Mutations in a minibinder against a Myxococcus DUF4123 protein

The target was a DUF4123 domain-containing protein from Myxococcus, possibly just one domain of it: MSPRARHLSALLWAAPEEGSPPLERYALLDAAREPRVYSLIRWEPAASCLYEGRIPAELAEVAPYLVRLRPDAPLLGELLGTGWGRAWGLYVEAPVAPELLRRHFRRFLKVQDERGKRLYFRYYDPRVLRTYLPTCNAEELQFVFGPVRSFLMEDEEGSSLLRFSLRDGELLLQRVPLLADTVAA

The starting design was a minibinder of 66 residues: MTLDELVEKIKKGELTNEEAMEELDKLLKEHPDFFKKLIRGLKDNLFLHNELYNRFLDSYFGDDDF

Here is the predicted structure of the unmutated complex.
Amino acid sequence: MSPRARHLSALLWAAPEEGSPPLERYALLDAAREPRVYSLIRWEPAASCLYEGRIPAELAEVAPYLVRLRPDAPLLGELLGTGWGRAWGLYVEAPVAPELLRRHFRRFLKVQDERGKRLYFRYYDPRVLRTYLPTCNAEELQFVFGPVRSFLMEDEEGSSLLRFSLRDGELLLQRVPLLADTVAA
Amino acid sequence: MTLDELVEKIKKGELTNEEAMEELDKLLKEHPDFFKKLIRGLKDNLFLHNELYNRFLDSYFGDDDF
């Protein structure tokens, strides 16, 4: 892996604080971004589509996916290398099993506007989520996070990792400049 | 109009959103297999991408949950 990808991997699997519950790591991946994203997902046994039931292949190939990650996952090197900065998806730390986390994320796929029009919410797109979270009030934050400890994603340039978490019901944003493409902050 | 020509006109801002959606609907009616290429071709136009994707989801799921 490149220096940047190694830095990202170390940040994702940093040791949890003492006494904290064990954390699982996940990716939310957007197969609509590029054909390569779906090519990685289709061979990943830990991947599950956020849609339920029988879906046509055309939709499956552009759908959002939840992937439970291990440090040795075959797709990880490409996600953190080639995919970083290209809005392939974002990452999640949570102390819960993938089935519970998938159920949480399915609640947000469709939302309603003020006129009752149903809208597709692309929370798994880092360009959407990193601009949405800072606009949320405390009630919205608690609803969006649910069992999630942290959302992790690229900044606009792909030169920093953004970590969003809650502290006392308020949004905390930590920005970490990445080694390979970063002059020290 | 071909798929590539339509996507390029959209990227250049040569079509209004209404004009673009009309051409997209026409193209997909004749070539349903173009859906994936169009969704990916429009990835940086969030409005048209979402509108096209939502229409496909509504067509497939109707009132059902995802």

Nothing here was measured in an experiment; structures and binding outcomes alike are computational predictions.

The first variant carried Y60F, in the binder's fourth helix, where Tyr60 rested against the target's Pro56. Now, when it came to Y60F, predicted binding got worse, so the starting design stayed. The phenylalanine kept Pro56 and also reached the target's Leu59. Those contacts don't explain the loss, though the tyrosine hydroxyl may have suited this spot better than a bare ring.

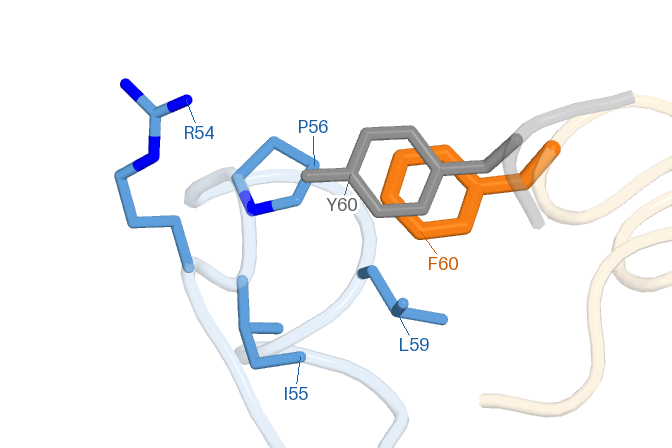
Here is Y60F, with the old side chain in gray, the new one in orange, and target residues including Pro56 and Leu59 in blue. The close-ups each come from a single predicted structure, whose polar contacts are dashed; the discussion ignores those that don't recur across predictions.

Next came K43Q, in the loop between the binder's third and fourth helices. Lys43 lay against the target's Arg33, and its backbone hydrogen-bonded to the target's Arg127. Once K43Q was introduced, the binder was predicted to be neither tighter nor weaker, and the mutation was dropped. Glutamine hydrogen-bonded to Arg33 and the backbone of the target's Ala32 but let go of Arg127, perhaps an even trade.

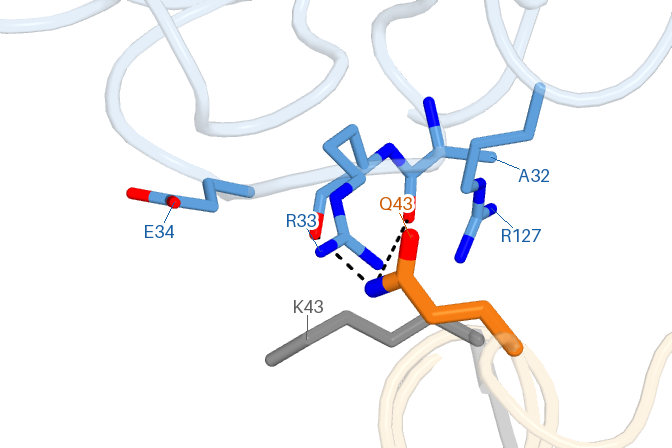
K43Q is shown beside the target's Ala32, Arg33, Glu34 and Arg127.

F35M changed a third-helix phenylalanine that only grazed the target's Glu58 and Val62. The computed effect of F35M on binding was neutral, so Phe35 stayed. Methionine made no lasting contact with the target, which suggests that this position contributed little with either hydrophobic side chain.

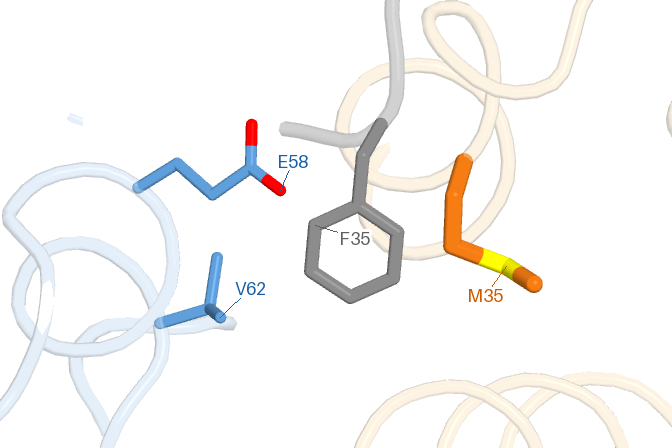
F35M is shown with the target's Glu58 and Val62.

Farther along that helix was R40Y. Arg40 leaned on the target's Glu34 and Pro35 and hydrogen-bonded to the backbone of its Glu61. The modeled complex suggested that R40Y, versus the starting design, tightened binding, and this variant became the best design so far. Tyrosine preserved those interactions and added packing against the target's Ala32, Arg33 and Val62, while the binder's Phe56 also reached Val62. The broad ring probably covered this patch better than a flexible arginine, while still offering a hydrogen-bond donor.

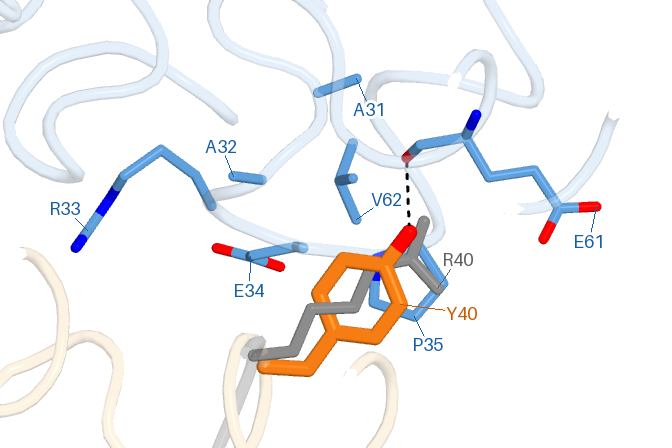
R40Y is shown among the target's Ala32, Arg33, Glu34, Pro35, Glu61 and Val62.

With Tyr40 carried forward, the next mutation was Y53W, in the fourth helix. Tyr53 sat against the target's Ala32 and Val62 and hydrogen-bonded to its Tyr51 and the Val62 backbone. Were the binder to take on Y53W, the prediction said, the result would be a large loss of binding. Tryptophan touched more of the target, including Leu59, Tyr120 and Arg122, but the tyrosine's hydrogen bonds vanished, as did the one from the binder's Tyr40. Extra bulk apparently could not replace a well-placed hydroxyl, and Tyr53 stayed.

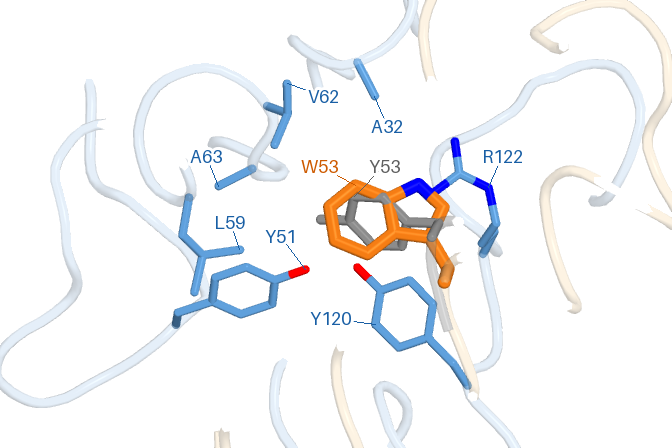
Y53W is shown with the target's Ala32, Tyr51, Leu59, Val62, Tyr120 and Arg122.

One turn earlier in that helix, N50P replaced an asparagine that touched and hydrogen-bonded to the target's Arg122. When it came to N50P, predicted binding got far worse, and the variant was discarded. It could not be placed reliably on the target, so its contacts are unknown. Proline lacks asparagine's amide side chain and a backbone NH, so it may have both removed the bond and disturbed the helix.

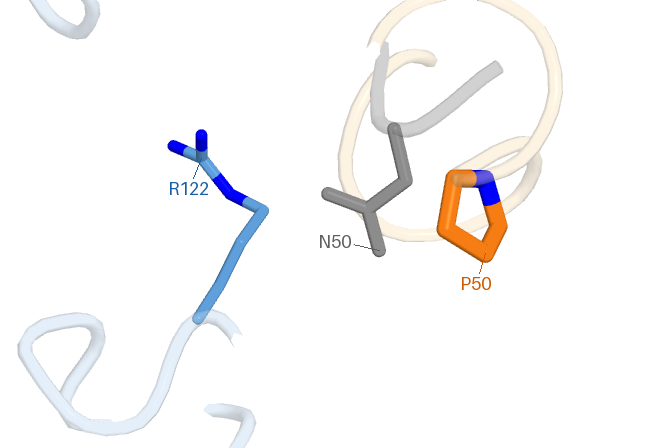
N50P is shown next to the target's Arg122.

At the far end of the helix came F61Y, where Phe61 nestled against the target's Tyr51 and Leu59. Once F61Y was introduced, the binder was expected to hold about as tightly as before, and Phe61 was retained. Tyrosine kept Leu59 but not Tyr51, while the binder's Leu57 picked up Leu59. With the aromatic ring preserved, an added hydroxyl seemed to be tolerated.

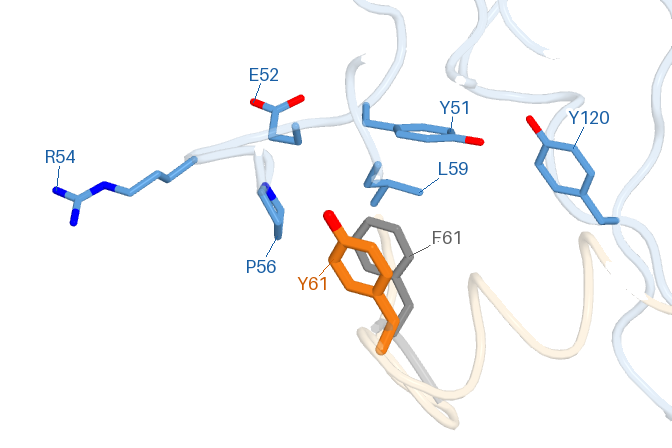
F61Y is shown near the target's Tyr51, Pro56, Leu59 and Tyr120.

L46V shortened a leucine early in the fourth helix that just brushed the target's Asp125, Arg127 and Val128. The predicted effect of L46V was neutral, and it was not kept. Valine settled against Arg127, so this lightly engaged position could probably accommodate either aliphatic side chain.

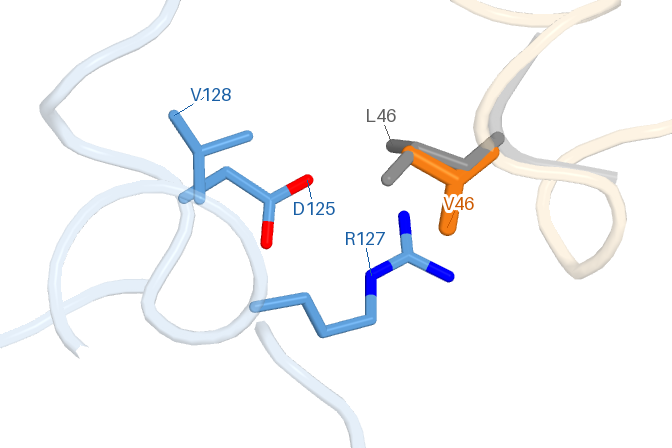
L46V is shown with the target's Asp125, Arg127 and Val128.

Y40V returned to the third helix, where Tyr40 covered the target's Ala32 through Pro35 and Val62 and bonded to its Glu61 backbone. The modeled complex suggested that Y40V, versus the best design so far, loosened binding, so Tyr40 remained. Valine merely skimmed the patch and made no hydrogen bond. It was probably too short for a gap that both arginine and tyrosine could span.

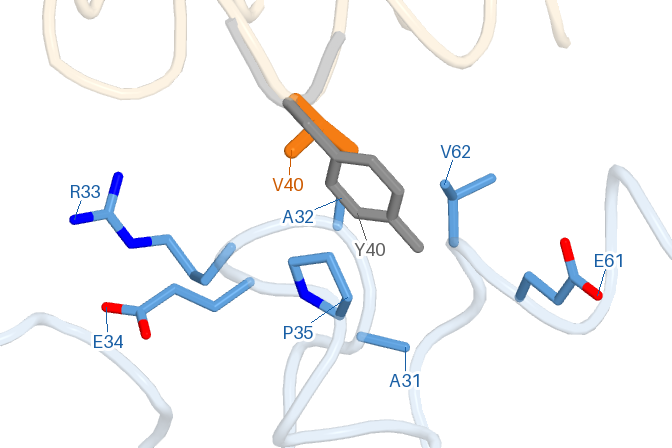
Y40V is shown facing the target's Ala32, Arg33, Pro35, Glu61 and Val62.

Then came F61I, again replacing the fourth-helix ring that lay on the target's Tyr51 and Leu59. Were the binder to take on F61I, the expected result would be a loss of binding, so it was left out. Isoleucine touched only Leu59, and the binder's neighboring Tyr60 lost its own contact with that residue. Since tyrosine at position 61 had also given up Tyr51 without a penalty, the likelier problem was the missing flat aromatic ring.

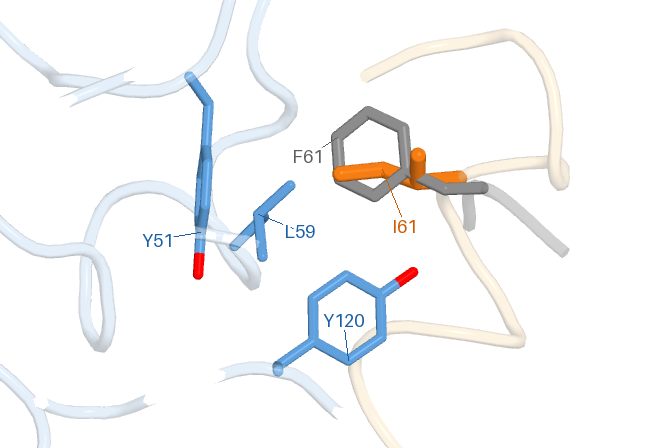
F61I is shown beside the target's Tyr51, Leu59 and Tyr120.

Back in the binder's loop, K43L replaced a lysine that now touched the target's Arg33 and Glu34 and used its backbone to hydrogen-bond with the target's Arg33 and Arg127. When it came to K43L, computed binding got worse, and the variant was set aside. Leucine had no consistent contact with the target, and the binder's Phe66 lost its backbone bond to the target's Arg106. A branched hydrophobic side chain may have fitted poorly among these charged residues.

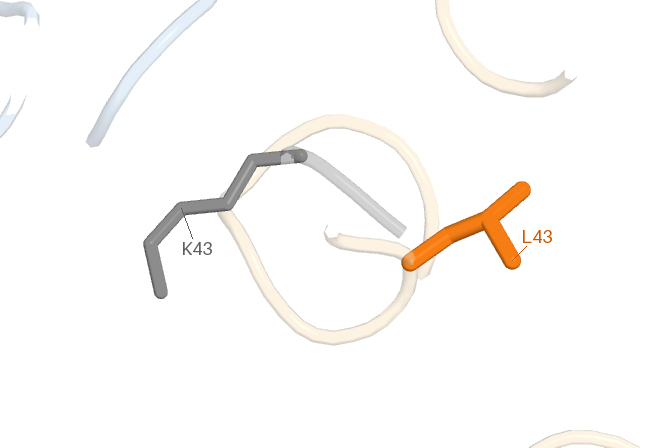
K43L is shown with the old binder laid onto the new pose, and no target residue near enough to draw.

D58K reversed the charge of a fourth-helix aspartate that had no stable contact with the target. Once D58K was introduced, the modeled binder became neither tighter nor weaker, so Asp58 stayed. Lysine found no regular partner either, although the backbone of the binder's Asp63 gained a hydrogen bond to the target's Lys110. Charge at position 58 seemed to matter little.

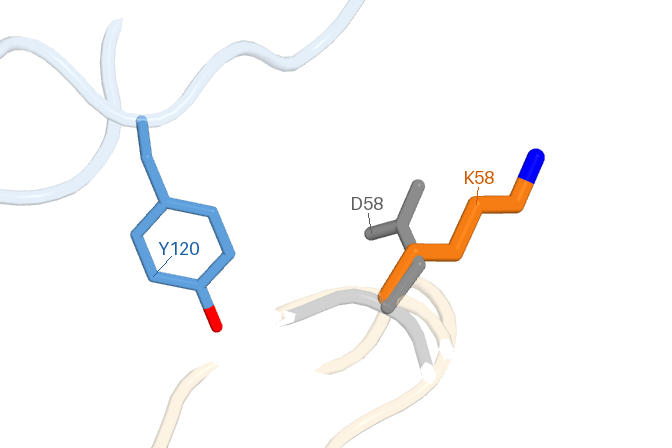
D58K is shown with the target's Tyr120.

K43A trimmed the loop's Lys43, which lay against the target's Arg33 and Glu34, with backbone bonds to the target's Arg33 and Arg127. The predicted effect of K43A on binding was positive, making R40Y+K43A the best design so far. Alanine kept the packing on Arg33 and the backbone bond to Arg127 but added nothing, so contacts alone don't account for the gain. Removing a positive charge near those arginines may have helped. Yet glutamine and leucine had removed it too, without benefit, so small size probably mattered as well.

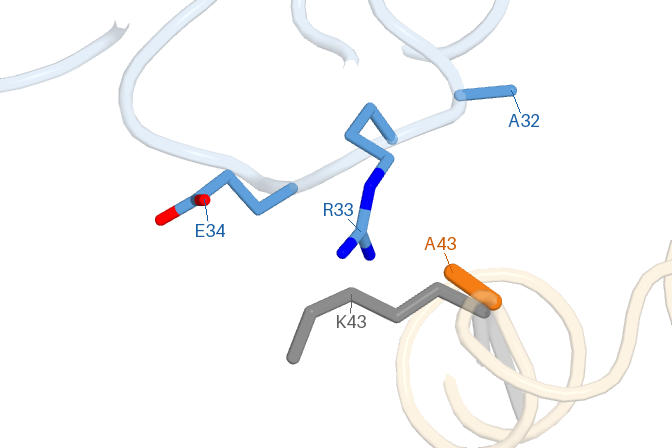
K43A is shown next to the target's Ala32, Arg33 and Glu34.

On this new background, Y53W came up again. The binder's Tyr53 now touched the target's Ala32, Val62 and Arg122, still hydrogen-bonding to its Tyr51 and the Val62 backbone. The modeled complex suggested that Y53W loosened binding relative to the best design so far, and it was dropped. Tryptophan kept the packing and lay against Tyr51, but the hydrogen bonds were gone, again pointing to the hydroxyl.

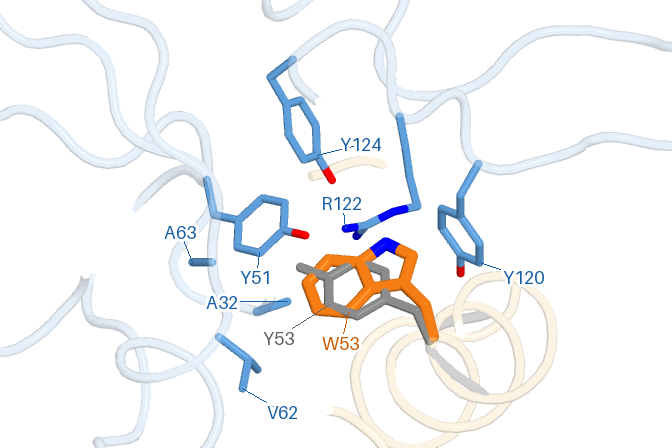
Y53W is shown among the target's Ala32, Tyr51, Val62 and Arg122.

D44M changed the binder's loop aspartate, which formed a salt bridge with the target's Arg33. Were the binder to take on D44M, the predicted result would be a large loss of binding, so Asp44 was kept. Methionine made only glancing contact with the target's Arg33 and Arg127, and the binder's Phe66 lost its bond to the target's Arg106. This positively charged patch probably needed a negative partner, which methionine could not supply.

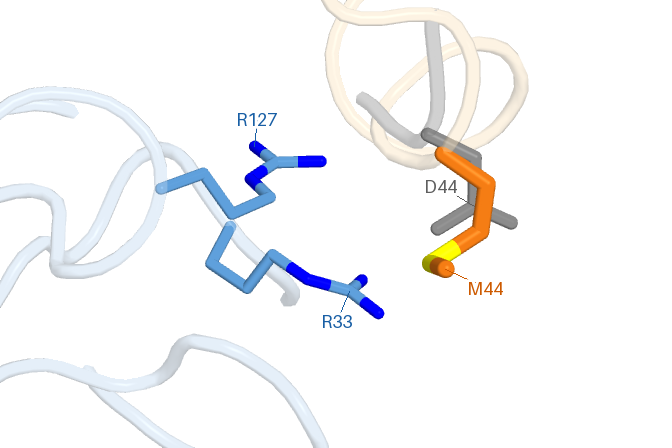
D44M is shown with the target's Arg33 and Arg127.

Y53F removed just the hydroxyl from the binder's Tyr53, which bonded to the target's Tyr51 and Val62 backbone and rested on its Ala32, Val62 and Arg122. Now, when it came to Y53F, predicted binding got worse, and the tyrosine stayed. Phenylalanine still met Ala32 and Val62 but lost the hydrogen bonds and the Arg122 contact. With no added bulk to blame, this was the cleanest sign that the hydroxyl itself mattered.

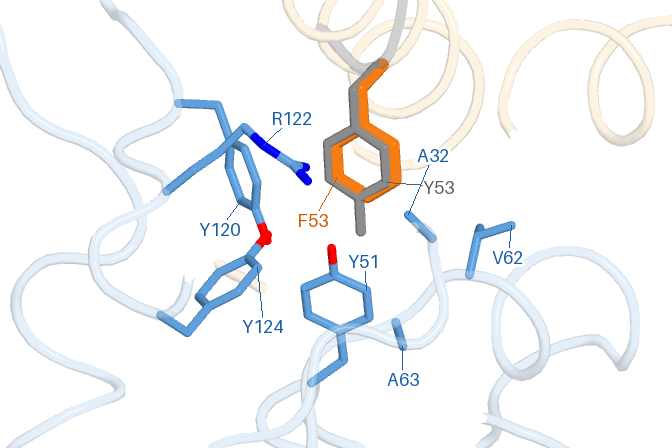
Y53F is shown beside the target's Ala32, Tyr51, Val62 and Arg122.

One turn along the fourth helix, L57R replaced a leucine tucked against the target's Tyr51 and Tyr120. Once L57R was introduced, the design became a far weaker binder in the prediction, and Leu57 was retained. No trustworthy bound arrangement emerged, so there were no new contacts to read. Plausibly, a long charged side chain was costly to bury where leucine had fitted against the aromatic rings, especially with the target's Lys110 nearby.

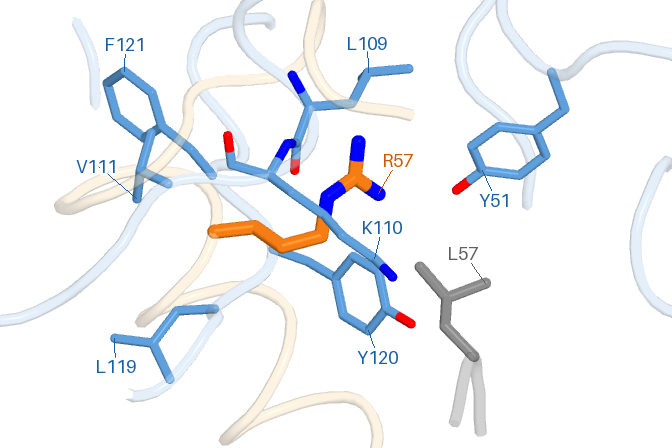
L57R is shown laid onto the earlier design's pose, near the target's Tyr51, Leu109, Lys110 and Tyr120.

A43P altered the loop alanine, which touched the target's Arg33 and made a backbone hydrogen bond to the target's Arg127. The computed effect of A43P on binding was negative, so alanine stayed. Proline's backbone bonded to Arg33 and Arg127, but its packing on Arg33 was absent, and the binder's Lys36 no longer lay against the target's Glu61. Though compact and uncharged, proline may have held the loop in a less suitable shape.

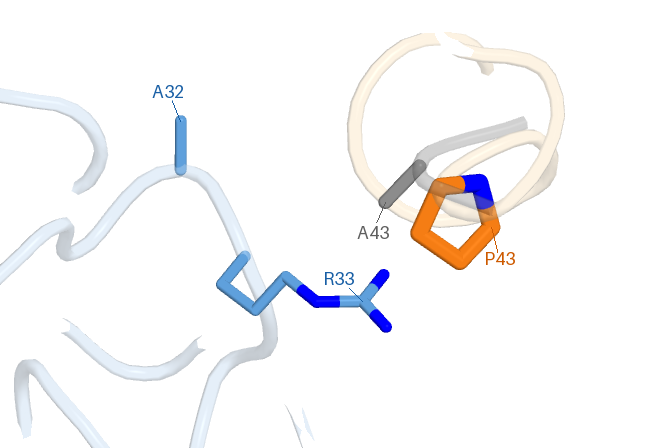
A43P is shown with the target's Ala32 and Arg33.

The best design overall was therefore R40Y+K43A, predicted to bind far better than the start, with a confidently modeled interface: MTLDELVEKIKKGELTNEEAMEELDKLLKEHPDFFKKLIYGLADNLFLHNELYNRFLDSYFGDDDF

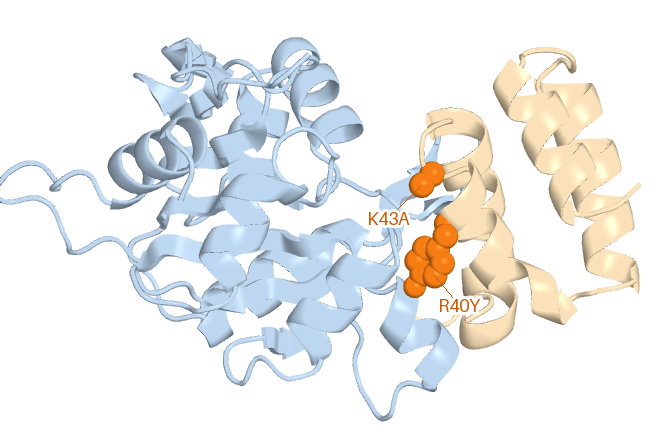
The whole final complex is shown with the target in pale blue, the binder in pale orange, and the side chains changed by R40Y+K43A as orange spheres.

So what did this target want from a binder? The predictions favored tyrosine at binder positions 40 and 53, each apparently combining a ring for the surface around the target's Ala32 and Val62 with a hydroxyl for hydrogen bonding. They favored hydrophobic leucine at 57, against the target's Tyr51 and Tyr120, an aromatic ring at 61, against its Leu59, and tyrosine over phenylalanine at 60. Facing the target's Arg33 and Arg127, they favored a small alanine at 43 and a negatively charged aspartate at 44, while Asn50 supplied a polar partner for the target's Arg122. The binder's Lys36, Phe56 and Phe66 also took part in the modeled interface, but were never varied.

The substitutions tried at binder positions 35, 46 and 58 made little predicted difference. What the predictions disfavored was proline at 43 or 50, leucine at 43, a short valine at 40, isoleucine at 61, arginine at 57, and giving up either the charge at 44 or the hydroxyl at 53, even when the replacement touched more of the target.